The target is a bacterial acylphosphatase: MGRGQDNGTSRGNEPNGNDWQWLGDAMRVEVTLTGRVQGVGFRGFAQRHAMSLGLRGWVRNRYDGAVEVVAEGERYKLERFIALLREGPPWARVDDVEVRWSEYRGEFASFGVRG

The starting nanobody, numbered sequentially along its chain, is: QVQLQESGGGLVQAGGSLRLSCAASGGTFIILEMAWFRQAPGKAREFAAGIEVADGGTDYEDSVKGRFTISRDNAKNTMYLQMNSLKPEDTAVYYCAASVRLYDLSLGRLVNKIYWGKGTQVTVSS

The predicted pose of the binder on its target:
């Protein structure tokens, strides 16, 4: 049942009408990055790479010094994105990366920078 | 040894413009990315704008977006920062930074290193 709410829950259209969902398993990820990650161009780095991969979501600086990212898209593109976030821009030092996976929600129309 | 030389700083009235330049020289290396950082008095040095060499991708901090434009002359290893609509809050020492790939003779392999310029003062008066 890993794909597994298909019995009696099938529908003709997905709520967002998104073509890319049919190319693979769509997922959601929440990433928290700690280290020297603010004031080093991380949010622009994240947005540019997310857009290049066709991912949707947002990135923000948290008041505790972390960078927080929420992204949705194809699983393998999200995995590539997480790998890029672990490296960060050259000016950053990423000390820890916490990743939480969840089901795709279709919540976002673009990838934005929040705060 | 890689060297970064900034130029173009100075005193300007609010609403004015300046163009900063950063030239990279000194040996054999490949520039991967360049950036401008700035440090206002009593504050930490912070990223303002950056450019990736391979794809030309640019990034800006929100406080400068729409007013500053980073660019690069591919032929000259020179990066520019066009600063328009300057505000007193933009007063800072501006530093060029470059991430480069070079052969390290003592380690016998290619490495990535970050180099910094000495900084150029930008002062924006009311």

Every structure and binding outcome here comes from prediction, with nothing measured.

The first mutant is A97F, in the binder's CDR3, where alanine rests against the target's Trp91. It comes out far behind the starting design, our baseline, in the prediction. The model cannot place it with confidence, probably because a phenyl ring needs space that Trp91 occupies.

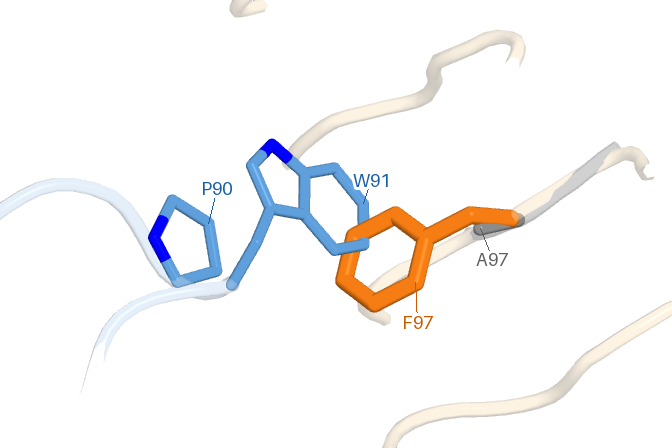
A97F laid onto the baseline pose near target Pro90 and Trp91, with the old side chain gray, the new one orange and target residues blue. Each close-up shows one of several predicted models, with close polar atoms joined by dashes; a bond that most other predictions lack is treated as absent in the text.

D59L replaces a CDR2 aspartate that lies against Gly44 and forms a salt bridge with Arg48, both in a target helix. The mutation is predicted to be deleterious. Leucine keeps the Gly44 contact and reaches the target's Phe45, but that hydrophobic packing apparently does not make up for the lost charge pair.

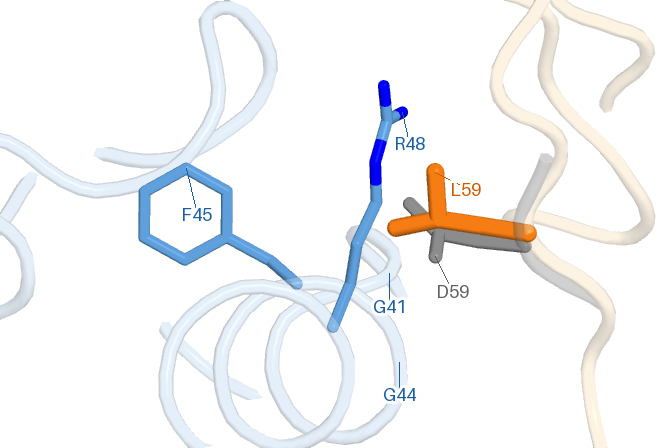
D59L with target Gly41, Gly44, Phe45 and Arg48.

E52Y+G57R changes two CDR2 residues: Glu52 leans on the target's Arg48 and makes a salt bridge to it, while Gly57 only grazes it. The result is a large predicted loss, with no reliable pose. Removing an acid and adding a positive charge beside an arginine could both hurt, and the pair does not separate them.

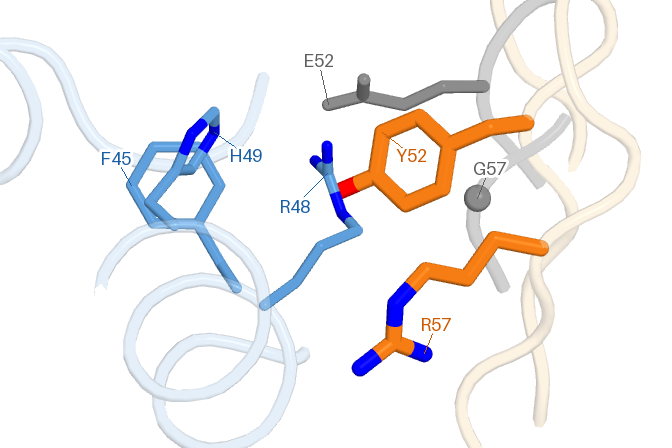
E52Y+G57R with target Phe45, Arg48 and His49.

G57D puts an acid in place of that same glycine at the edge of the target's Arg48. This is predicted to be neutral, and the baseline stays. Asp57 now lies against Arg48, but the binder's Glu52 stops packing there, so one contact may simply be traded for another.

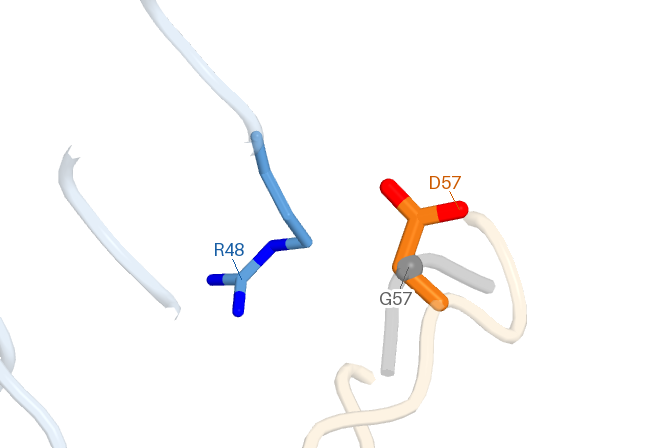
G57D with target Arg48.

D59E+I114F lengthens the acid that pairs with the target's Arg48 and enlarges a CDR3 isoleucine nestled against the target's Pro90 and Trp91. By the model, this mutant is much less likely to bind, and its placement is uncertain. Charge and hydrophobic character are both preserved, so I suspect a problem of fit at one site or both.

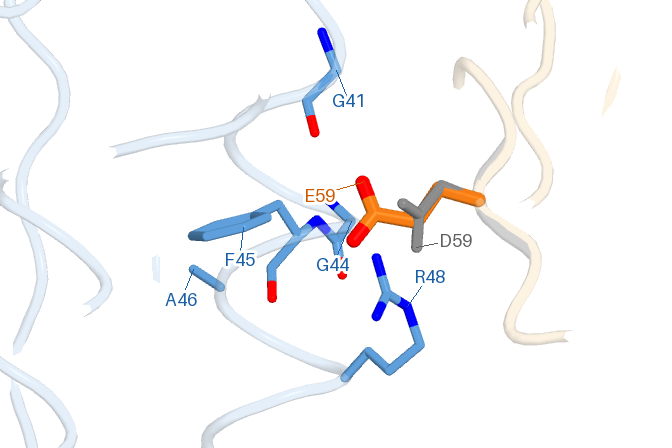
D59E from D59E+I114F, laid onto the baseline pose near target Gly44, Phe45 and Arg48.

E52D+D59Q alters both binder acids that form salt bridges with the target's Arg48. It falls far behind in the prediction and yields no dependable complex. Aspartate has less reach than glutamate and glutamine has no charge, so both bridges may be compromised at once.

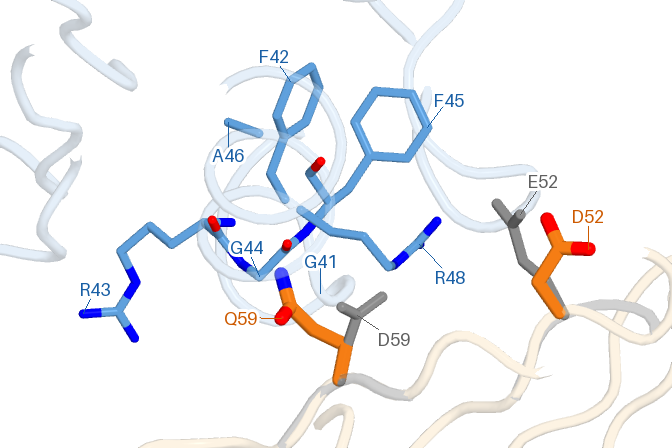
E52D+D59Q laid onto the baseline pose near target Gly44, Phe45 and Arg48.

In A35I+S99A, the old CDR1 alanine touches the target's Trp91 and the old CDR3 serine touches its Pro90. The predicted loss is large, and the model settles on no convincing pose. Added bulk beside the tryptophan or the missing serine hydroxyl could be responsible.

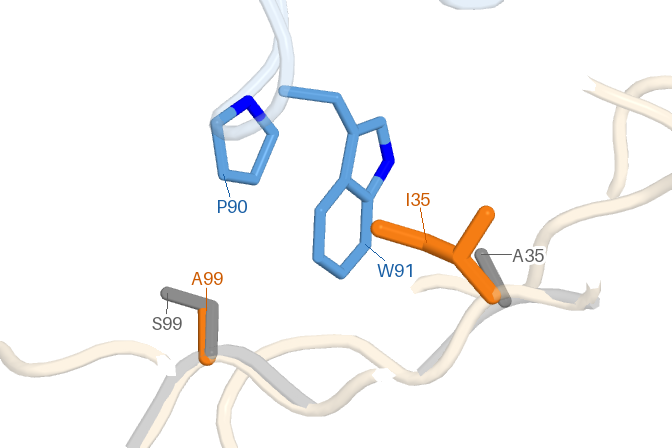
A35I+S99A laid onto the baseline pose near target Pro90 and Trp91.

E52Y+S99R replaces the glutamate paired with the target's Arg48 and the serine beside its Pro90. The combination is predicted to be strongly deleterious, again without a trustworthy pose. Tyrosine cannot form the salt bridge, and a long, charged arginine seems a poor match for the proline surface. Both mutants containing E52Y fare badly, though neither isolates it.

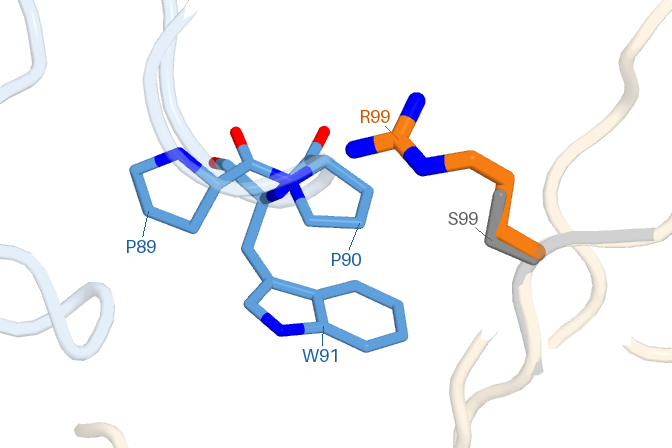
S99R from E52Y+S99R, laid onto the baseline pose near target Pro89, Pro90 and Trp91.

A35I now appears alone, replacing the methyl group that meets the target's Trp91. It is much less likely to bind, by the model, which cannot dock it reliably. This mutation is therefore enough to explain the earlier A35I+S99A result. Like binder position 97, position 35 seems to leave little room around the indole ring.

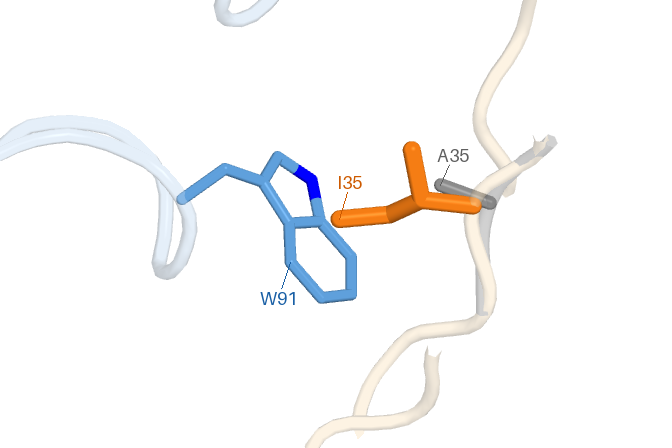
A35I laid onto the baseline pose near target Trp91.

E33L swaps out a CDR1 glutamate that lies across the target's Pro90 and Trp91. It comes out well behind in the prediction, with no confident placement. Leucine looks a natural partner for these nonpolar rings, and the contacts do not explain the result. Hydrophobicity alone is evidently not enough here.

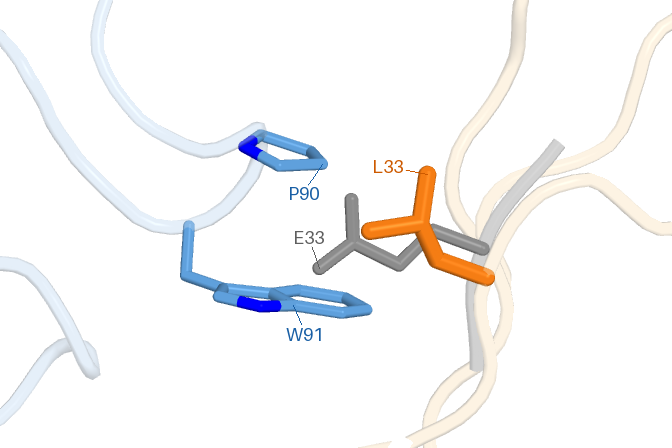
E33L with target Pro90 and Trp91.

D55T changes a CDR2 aspartate that only brushes the target's Arg48. It is predicted to be beneficial and becomes the new baseline. Thr55 makes no consistent contact with the target, and the binder's Glu52 no longer packs against Arg48, so the contacts offer no clear reason. An effect on the loop's conformation, or relief of crowding among its acids, is possible.

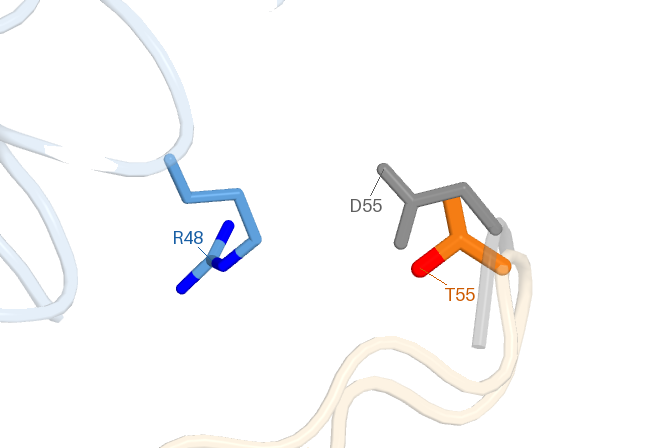
D55T with target Arg48.

On the baseline carrying D55T, S99T adds a methyl group to the serine resting on the target's Pro90. Small as it is, the mutation brings a large predicted loss. Thr99 only skims Pro90 and Trp91, which suggests that a branched side chain cannot sit as closely as serine does.

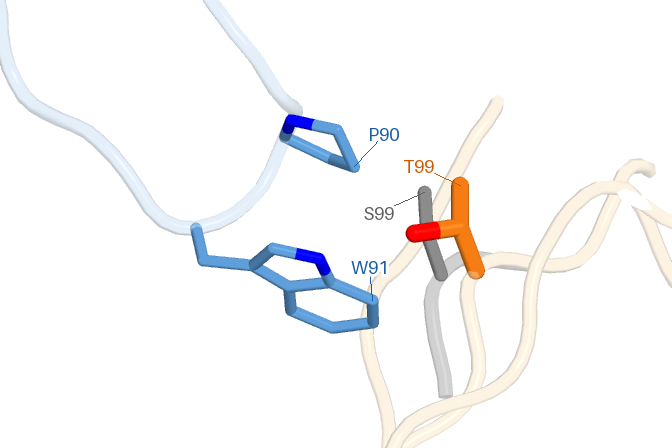
S99T with target Pro90 and Trp91.

I114Y replaces the CDR3 isoleucine that contacts the target's Pro90 and Trp91. The mutant is predicted to be strongly deleterious, and its pose is unresolved. The earlier phenylalanine here came with a second mutation, but both results fit a site that suits a compact aliphatic side chain better than an aromatic ring.

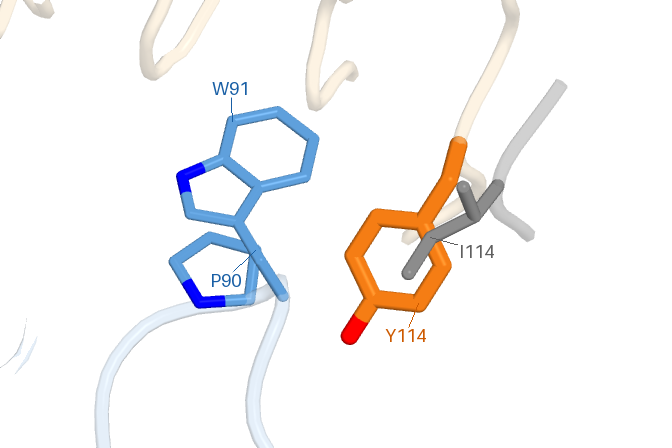
I114Y with target Pro90 and Trp91.

E33W+T58L changes the CDR1 glutamate, which in this baseline rests on the target's Pro90, and a CDR2 threonine with no lasting target contact. It comes out far ahead in the prediction, and both mutations join D55T in the baseline. Trp33 spans the target's Phe45, Pro90 and Trp91, while Leu58 just grazes Arg48. A broad indole could link the helix and loop surfaces in a way the smaller leucine at 33 could not. That makes Trp33 the likelier contributor, although neither mutation is tested alone.

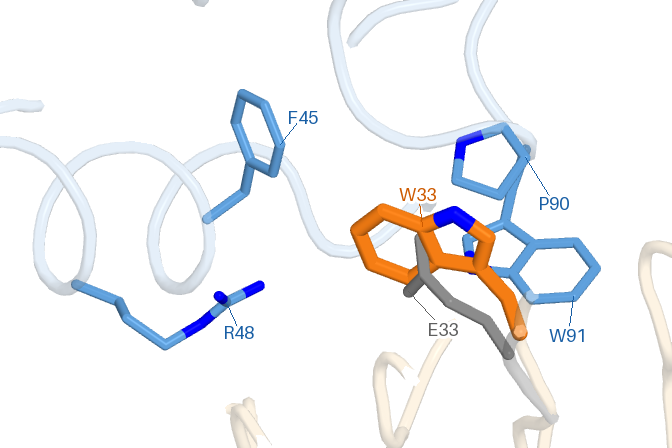
E33W from E33W+T58L, with target Phe45, Arg48, Pro90 and Trp91.

L58Y+A97S replaces the leucine on the fringe of the target's Arg48 and the alanine against its Trp91. The pair is predicted to be neutral and is not carried forward. Tyr58 remains peripheral, while Ser97 keeps the Trp91 packing and adds a hydrogen bond to it. Elsewhere, binder Trp33 reaches target Pro89, and binder Glu52 and Thr55 hydrogen-bond to target His49 and Arg48, respectively. The binder's Phe47, however, loses its contact with Trp91. Serine seems small enough for position 97, but the extra contacts bring no net predicted gain.

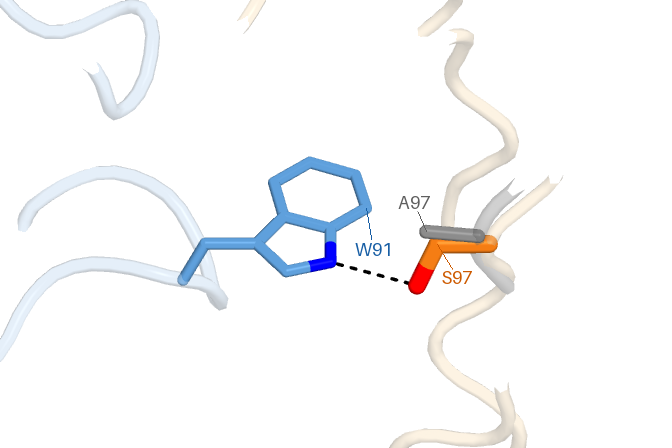
A97S from L58Y+A97S, with target Trp91.

D59S+A98V changes the aspartate that meets the target's Gly44 and Arg48, along with a CDR3 alanine in glancing contact with its Trp91. By the model, binding becomes much less likely. Ser59 hydrogen-bonds to Arg48, but the salt bridge and Gly44 packing are gone, and Val98 still hardly reaches Trp91. Losing the charge is a plausible cause, as with D59L, though the valine may share the blame.

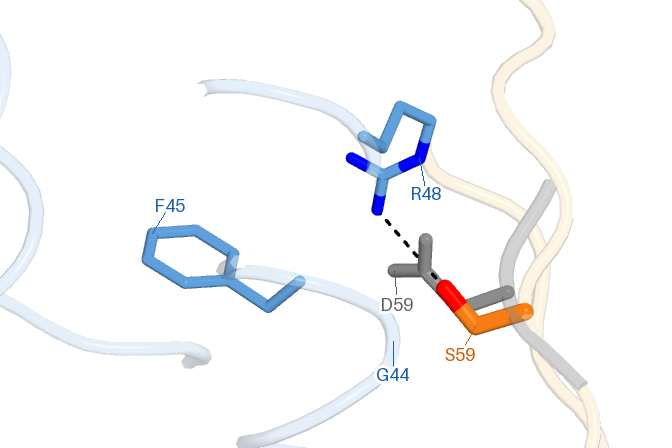
D59S from D59S+A98V, with target Gly44, Phe45 and Arg48.

A97L+A98W enlarges two adjacent CDR3 alanines, the first set against the target's Trp91 and the second scarcely touching it. This is a large predicted loss. Leu97 still contacts Trp91 and the binder's Trp33 picks up target Pro89, but Trp98 finds no stable partner on the target. The contacts alone do not account for the drop. Crowding at 97 would agree with the phenylalanine and serine results, and Trp98 could also disturb the binder's own packing.

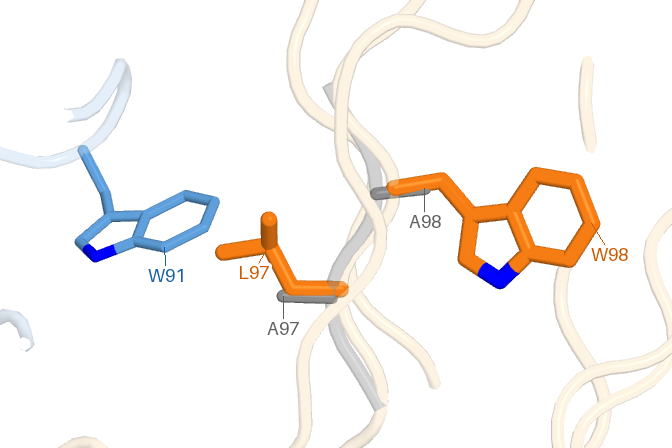
A97L+A98W with target Trp91.

The best design overall is E33W+D55T+T58L, which has a confidently modelled interface and comes out far ahead of the start in the prediction: QVQLQESGGGLVQAGGSLRLSCAASGGTFIILWMAWFRQAPGKAREFAAGIEVATGGLDYEDSVKGRFTISRDNAKNTMYLQMNSLKPEDTAVYYCAASVRLYDLSLGRLVNKIYWGKGTQVTVSS

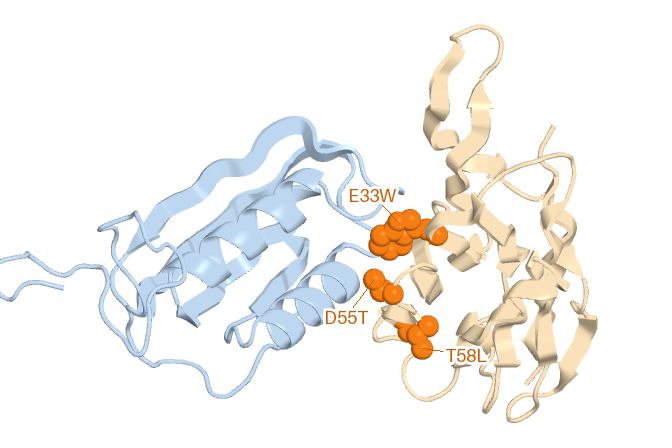
The whole final complex, with the target pale blue, the binder pale orange and the side chains that differ from the start as orange spheres.

The predictions favor a binder that fits closely around the target's Pro90 and Trp91. Tryptophan at binder position 33 covers both and extends to target Phe45, whereas leucine there is disfavored. The surrounding binder residues seem to need modest size: alanine at 35, alanine or perhaps serine at 97, serine at 99 and isoleucine at 114. Every mutant that enlarges one of these beyond those choices is a large predicted loss.

Along the target helix, the model favors acids: binder Glu52 and Asp59 pair with Arg48, and Glu61 with Arg43. The case is clearest for Asp59, since Glu52 is only changed alongside other mutations. Not every nearby acid helps, however, as threonine is preferred to aspartate at binder position 55, and an aspartate at 57 adds nothing. Position 58 appears to accept leucine or tyrosine.

The binder's framework completes the modelled interface. Phe37 and Phe47 touch target Trp91, Glu46 touches target Gly39, and Phe47 also covers target Val40 and Gly41 while making a backbone hydrogen bond to Gly39. These positions, like Glu61, are never mutated, so their importance rests on the structure alone. On these predictions, the things to avoid are extra bulk in the close-fitting positions around Pro90 and Trp91, and giving up a salt bridge to Arg48 for a neutral contact.